The target was a PqqD family protein: MKMDLDKTKYFFRIVPFNAEGEQISVIDVLENFSANELDAWLGTVVALADGQHTVQELFDHLGGHYEAGPPESFETTLGSVFDRLLEAEVIRLGDEQVELPEYLAVPFNLQERETAIESMVSDGYITQEHLTKH

The starting binder was a nanobody, numbered sequentially along its chain: QVQLQESGGGLVQAGGSLRLSCAASGSNIEILIMGWYRQAPGKQRELVAAILDNGRKFYANSVKGRFTISRDNAANTVYLQMNSLKPEDTAVYYCNVDALLGNGLVTNYWGQGTQVTVSS

None of these binders was made or tested, and all structures and binding effects are predictions.

Mutant 1 combined Asn54→Ser in the binder's CDR2 with Asp98→Tyr in CDR3. Asn54 had grazed target Gln52, and Asp98 had lain at the edge of target Phe17, Ala19 and Pro107. Predicted binding strength seemed far lower than for the parent, the starting nanobody. No reliable pose emerged to show which replacement was responsible, and both were dropped.

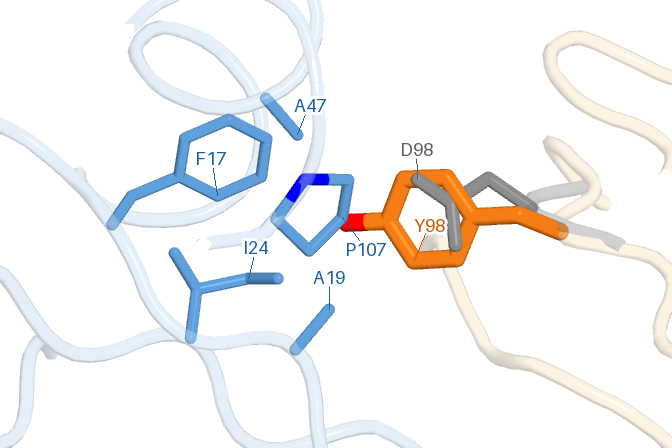
Binder Asp98→Tyr is shown with the old side chain in gray, the new in orange, and target Phe17, Ala19, Ile24, Ala47 and Pro107 in blue. These views use one predicted model apiece and draw its polar contacts as dashes; the text goes by what most predictions agree on, which may be fewer bonds.

Mutant 2 changed each CDR in turn, with Ile29→Leu, Phe58→Glu and Leu100→Ile. Ile29 had brushed target His65, Phe58 had rested on target Glu102, Ala105 and Val106, and binder Leu100 on target Leu62 and His65. Per the model, binding moved sharply downward, and the parent stayed. The pose was uncertain, but exchanging an aromatic ring for a carboxylate beside target Glu102 may have traded packing for repulsion.

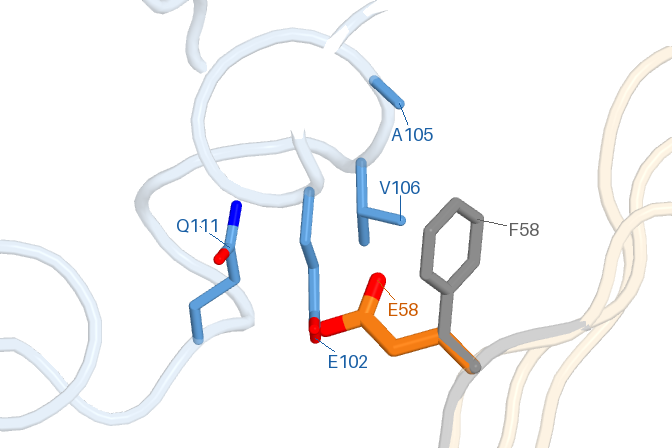
Phe58→Glu is overlaid on the parent's pose beside target Glu102, Ala105 and Val106.

Mutant 3 carried Gly104→Ile and Asn108→His in CDR3. Gly104 had lightly touched target Thr44, Leu62 and Tyr66, while Asn108 had packed against target Ala19 and shared a backbone hydrogen bond with target Gly21. The affinity prediction was a steep decline from the parent, which was kept. The mutant could not be placed confidently. Either the β-branched isoleucine or the imidazole might have disturbed the loop's fit.

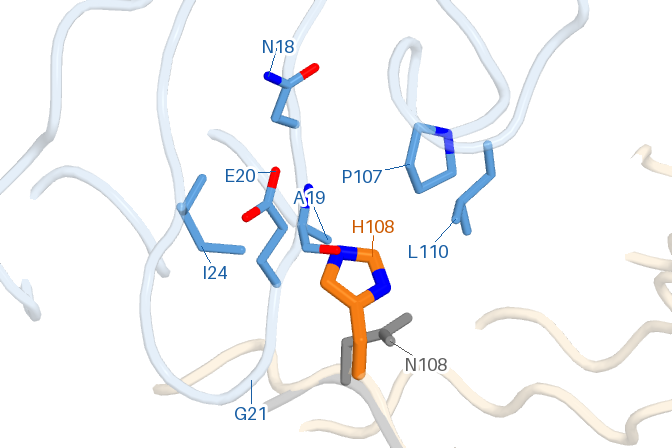
Asn108→His is overlaid on the parent's pose near target Ala19, Gly21 and Leu110.

Mutant 4 shortened two side chains through Arg56→Gly in CDR2 and Leu105→Ala in CDR3. Arg56 had lain against target Glu99 and hydrogen-bonded to the backbone of target Leu100, and Leu105 had covered target Ala40. Modelled binding seemed much weaker than for the parent, so neither was retained. No dependable pose was found. Glycine cannot supply arginine's side-chain hydrogen bond and alanine has little reach, so both losses plausibly contributed.

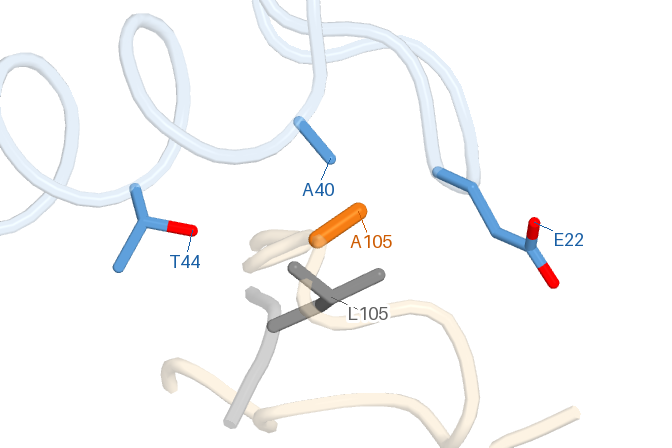
Leu105→Ala is shown with target Glu22, Ala40 and Thr44.

Mutant 5 brought Ser27→Ala in CDR1, Leu52→Tyr in CDR2 and Leu101→Asp in CDR3. Ser27 and Leu52 had skimmed target Glu67 and Ala105 respectively, and the Leu101 backbone had hydrogen-bonded to target His65. Computed binding fell far below that of the parent, which stood. With the pose unresolved, one possibility was that aspartate was poorly suited to a target surface already rich in acidic residues.

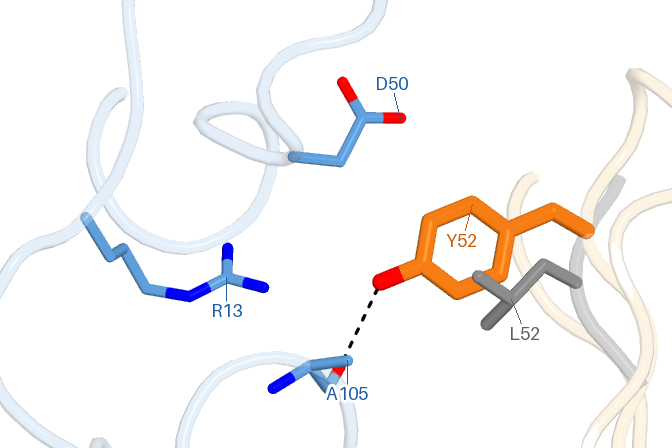
Leu52→Tyr is shown with target Arg13, Asp50 and Ala105.

Mutant 6 paired Leu52→Val with Leu105→Gly. The first leucine had only just reached target Ala105, and the second had packed against target Ala40. Predicted affinity showed a large decline from the parent, and the pair was discarded. There was no trustworthy pose, though removing the side chain at 105 could have both uncovered target Ala40 and loosened CDR3.

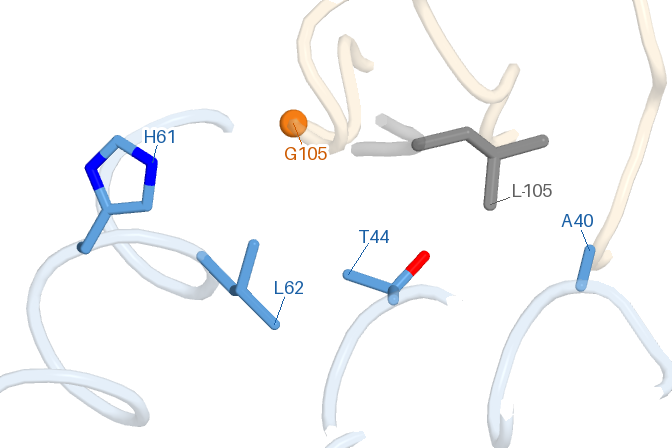
Leu105→Gly is shown with target Ala40, Thr44, His61 and Leu62.

Mutant 7 contained Asn28→Ser, Leu52→His and Asn103→Arg. In CDR1, Asn28 had hydrogen-bonded to the backbone of target His65 and leaned on target Glu67. Leu52 and Asn103 had made glancing contact with target Ala105 and Tyr66 respectively. Expected binding strength seemed far lower than for the parent, which remained in place. No clear pose resulted. Serine may have been too short to keep the hydrogen bond, but the three effects could not be separated.

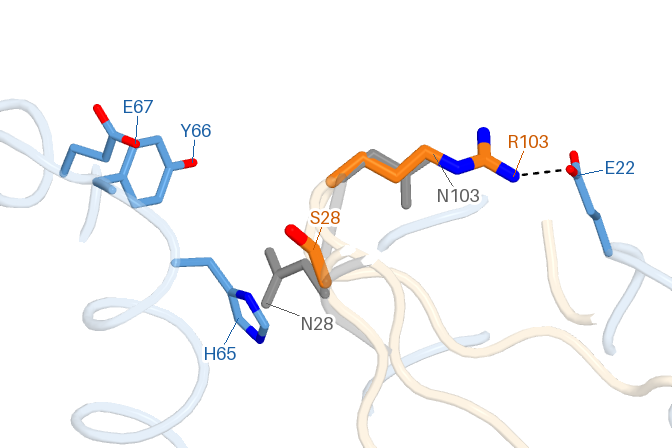
Asn103→Arg and Asn28→Ser are shown with target Glu22, His65, Tyr66 and Glu67.

Mutant 8 carried Leu105→Arg and Thr107→Gly in CDR3. Leu105 had rested on target Ala40, and Thr107 on target Gly21 and Glu22. Per the model, binding moved sharply upward, and this mutant became the parent. Arg105 kept the Ala40 contact and formed a salt bridge with target Glu22, while Gly107 only grazed threonine's former partners. Binder Leu101 also gained packing against target Glu22, and the Gly104 backbone a hydrogen bond to target Thr44. Arginine probably suited the site by offering a nonpolar stem and a charged tip, though glycine may also have helped the loop settle.

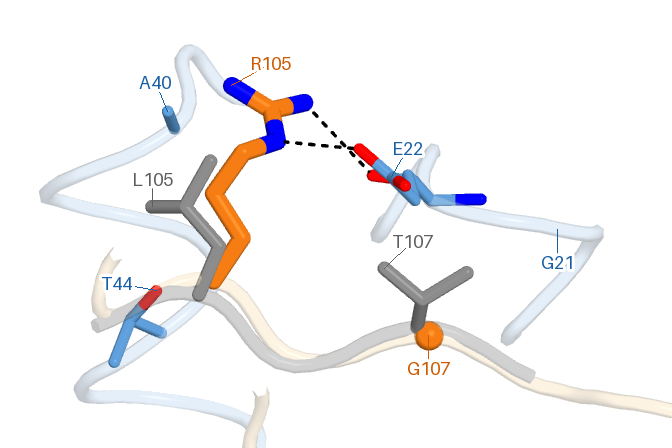
Leu105→Arg and Thr107→Gly are shown with target Gly21, Glu22, Ala40 and Thr44.

Mutant 9 altered CDR3 with Gly102→Ala, Asn103→Ser and Asn108→Leu. Gly102 and Asn108 had made backbone-to-backbone hydrogen bonds with target Glu67 and Gly21 respectively. Asn108 had also packed against target Ala19, and Asn103 had brushed target Tyr66. The affinity prediction was a steep decline from the parent, and all three were dropped. Without a reliable pose, a change in loop shape that disrupted the backbone bonds was only a conjecture.

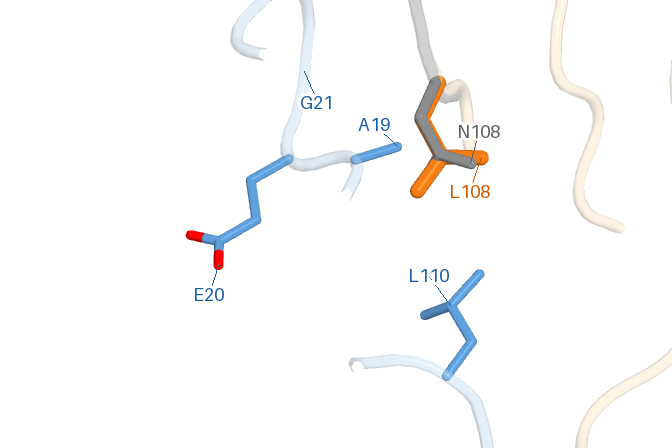
Asn108→Leu is shown with target Ala19, Glu20, Gly21 and Leu110.

Mutant 10 combined Phe58→Leu, Gly102→Met and Gly104→Leu. Phe58 had covered target Glu102, Ala105 and Val106, and the two glycine backbones had hydrogen-bonded to target Glu67 and Thr44 respectively. Modelled binding seemed much weaker than for the parent, which was retained. The pose was again uncertain. Leucine may have replaced the flat ring at 58 poorly, and losing two glycines together could have restricted CDR3.

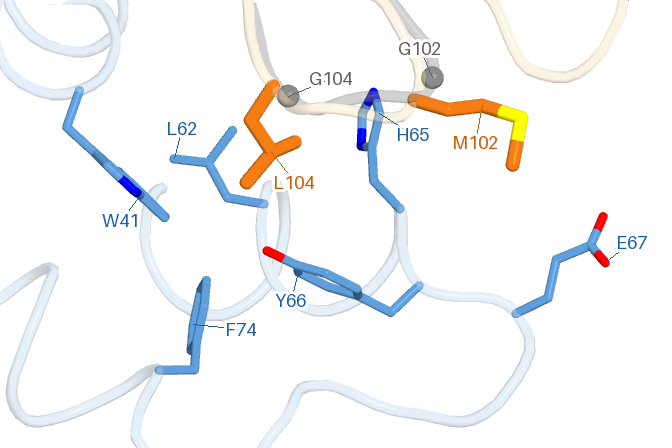
Gly104→Leu and Gly102→Met are shown with target Trp41, Leu62, His65, Tyr66 and Glu67.

Mutant 11 paired Leu52→Ile in CDR2 with Tyr109→Phe in CDR3. The old residues had made marginal contact with target Ala105 and Glu22 respectively. Computed binding moved downward relative to the parent, and neither was kept. Neither new side chain held a steady contact, although binder Ser27 gained a hydrogen bond to target Glu67. These small shifts did not readily explain the loss.

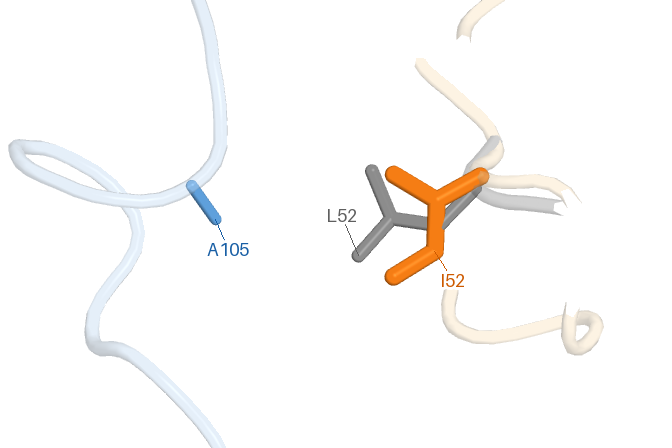
Leu52→Ile is shown beside target Ala105.

Mutant 12 changed consecutive CDR3 residues through Asn103→Asp, Gly104→Leu and Arg105→Leu. Asn103 had skimmed target Tyr66, the Gly104 backbone had bonded to target Thr44, and Arg105 had engaged target Glu22 and Ala40. Predicted affinity showed a large decline from the parent, which stayed. Asp103 had no stable partner, while Leu104 kept the backbone bond and packed against target Trp41, Leu62, His65 and Tyr66. Leu105 retained only target Ala40. Binder Leu100 lost its packing against target Leu62 and its bond to target His65, and binder Leu101 came off target Glu22. Losing the salt bridge while adding negative charge probably outweighed any new packing.

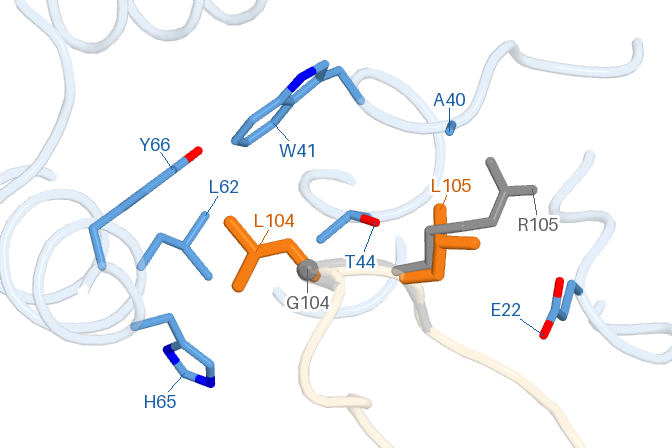
Gly104→Leu and Arg105→Leu are shown with target Glu22, Ala40, Trp41, Leu62, His65 and Tyr66.

Mutant 13 contained Phe58→Ile, Asp98→Arg and Leu101→Ser. Phe58 had sat on target Glu102, Ala105 and Val106, and Asp98 had grazed target Phe17, Ala19 and Pro107. Leu101 had packed against target Glu22, with its backbone bonded to target His65. Expected binding strength seemed far lower than for the parent, and the set was discarded. No convincing pose emerged. Reduced packing at 58 and 101, or a long charged group among nonpolar target residues, could each have been costly.

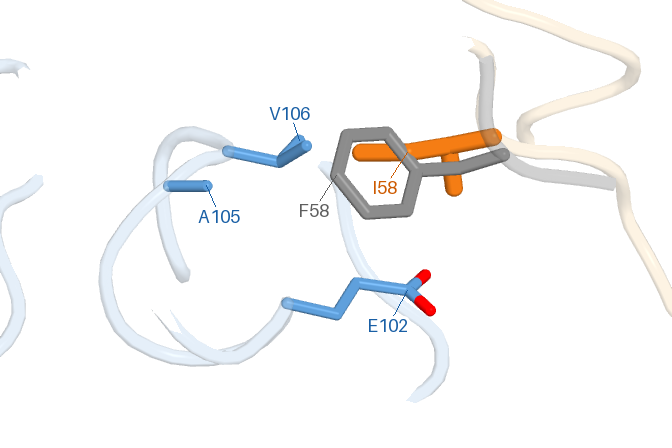
Phe58→Ile is shown with target Glu102, Ala105 and Val106.

Mutant 14 carried Asp98→Phe and Gly104→Leu. Asp98 had only lightly touched target Phe17, Ala19 and Pro107, and Gly104 had made its backbone bond to target Thr44. Per the model, binding moved upward, making this the new parent. Phe98 packed against target Phe17, Ala19, Ile24 and Ala47, and Leu104 kept the bond while reaching target Leu62, His65 and Tyr66. Binder Val106 gained contact with target Ile24, whereas binder Leu100 lost its hold on target Leu62 and His65. Covering two largely nonpolar patches likely helped, though neither replacement was tested alone.

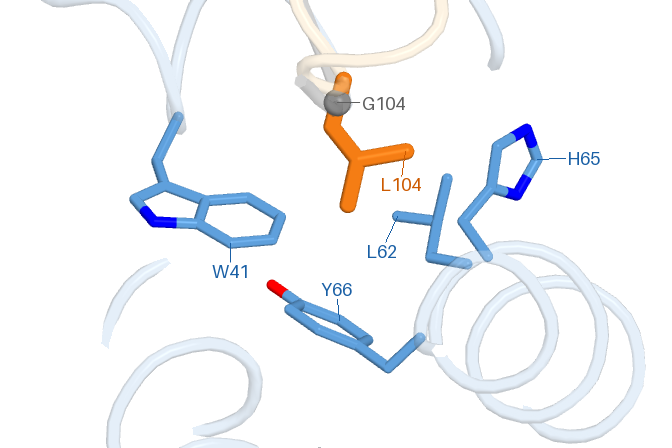
Gly104→Leu is shown with target Trp41, Leu62, His65 and Tyr66.

Mutant 15 combined Leu100→Met and Asn108→Tyr in CDR3. Binder Leu100 had lain loosely near target Thr44, Leu48, His61, Leu62 and His65, and Asn108 had held target Ala19 and Gly21. The affinity prediction was a decline from the parent, which was kept. Met100 packed against target Leu62 and His65, and Tyr108 preserved asparagine's contacts while adding target Leu110. Binder Val106, however, lost target Ile24. The new side chains may have shifted CDR3, but the contacts gave no clear explanation.

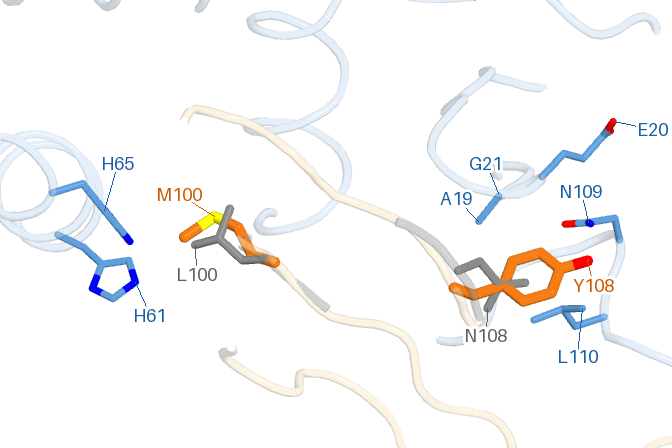
Asn108→Tyr and Leu100→Met are shown with target Ala19, Gly21, His61, His65 and Leu110.

Mutant 16 brought Asn54→His, Phe98→Leu and Gly102→Pro. Asn54 had brushed target Gln52, Phe98 had covered target Phe17, Ala19, Ile24 and Ala47, and Gly102 in this parent had merely grazed target His65. Modelled binding strength seemed higher than for the parent, and all three were carried forward. His54 packed against target Gln52 and hydrogen-bonded to target Glu99, Leu98 kept only target Phe17, and Pro102 remained peripheral. Binder Leu101 gained packing against target Glu22, while binder Val106 lost target Ile24. The new hydrogen bond, an easier fit at 98 or a stiffer loop might each have contributed.

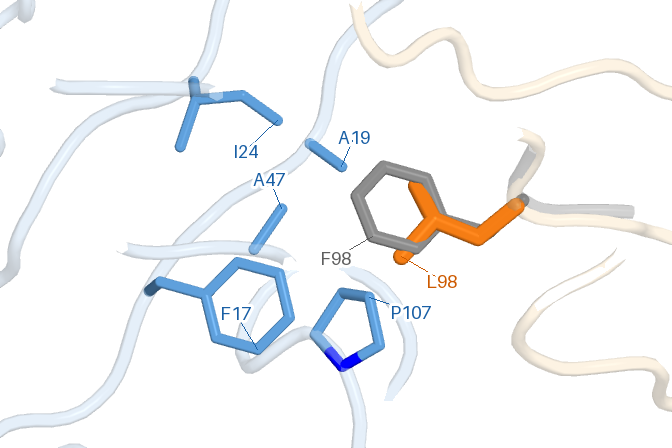
Phe98→Leu is shown with target Phe17, Ala19, Ile24, Ala47 and Pro107.

Mutant 17 paired His54→Thr with Gly107→Gln. His54 had engaged target Gln52 and Glu99, and Gly107 had skimmed target Gly21 and Glu22. Computed binding moved neither up nor down appreciably, so the parent stayed. Thr54 scarcely reached target Gln52, Gln107 packed against target Gly21 and Glu22, and binder Leu101 lost its contact with that glutamate. Either gains and losses cancelled, or the histidine's contacts mattered little.

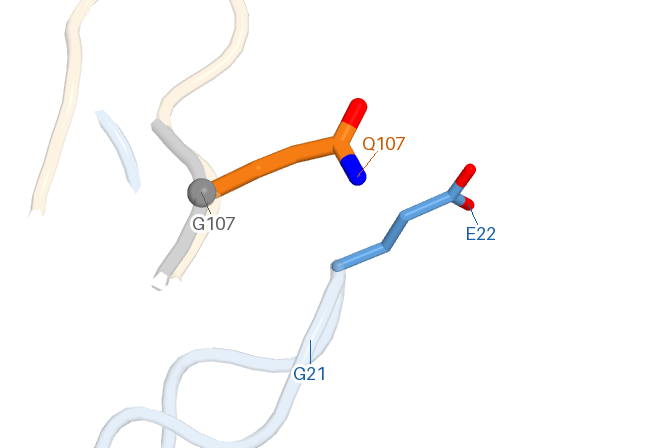
Gly107→Gln is shown with target Gly21 and Glu22.

Mutant 18 restored two starting residues through Pro102→Gly and Gly107→Thr. Pro102 had made faint contact with target His65, and Gly107 with target Gly21 and Glu22. Predicted affinity showed no real departure from the parent, which was retained. Gly102 stayed peripheral, Thr107 packed against target Gly21 and Glu22, and binder Leu101 again lost target Glu22. Neither Pro102 nor Gly107 appeared essential, which indirectly suggested that Arg105 had mattered more in mutant 8.

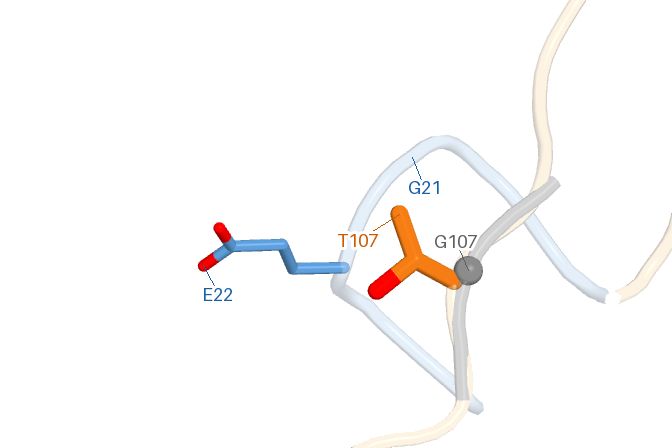
Gly107→Thr is shown with target Gly21 and Glu22.

The best design was mutant 16, predicted to bind far better than the starting nanobody. Overall it carried Asn54→His, Asp98→Leu, Gly102→Pro, Gly104→Leu, Leu105→Arg and Thr107→Gly, and its interface was modelled with confidence.

Its sequence was: QVQLQESGGGLVQAGGSLRLSCAASGSNIEILIMGWYRQAPGKQRELVAAILDHGRKFYANSVKGRFTISRDNAANTVYLQMNSLKPEDTAVYYCNVLALLPNLRVGNYWGQGTQVTVSS

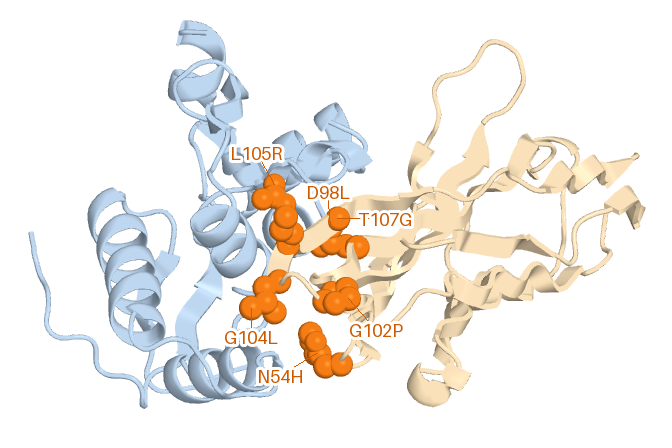
The whole complex is shown with the target pale blue, the binder pale orange and the side chains that differ from the start as orange spheres.

Against this target, the predictions favored a CDR3 combining positive charge with nonpolar packing. That meant arginine at binder position 105 for target Glu22 and Ala40, leucine at 104 for target Trp41, Leu62, His65 and Tyr66, and leucine or phenylalanine at 98 for target Phe17. Binder Val106 packed against target Thr44 and Ala47, and backbone hydrogen bonds from 104 and 108 secured the loop. In CDR2, the favored designs kept aromatic Phe58 against target Glu102, Ala105 and Val106, and Arg56 beside target Glu99. Binder Glu30 bonded to target His61, Leu32 met target Leu48, and framework Tyr37 and Trp110 covered target Leu110. Binder positions 54, 102 and 107 appeared more permissive.

The predictions disfavored mutants that shortened or neutralized binder residue 105, removed Arg56 or Phe58, made Leu101 polar, or replaced Leu52, Leu100 or Asn108. Added acidic residues also appeared only in disfavored mutants, and extra contacts did not ensure stronger predicted binding. Because every mutant combined replacements, each of these preferences remained an inference.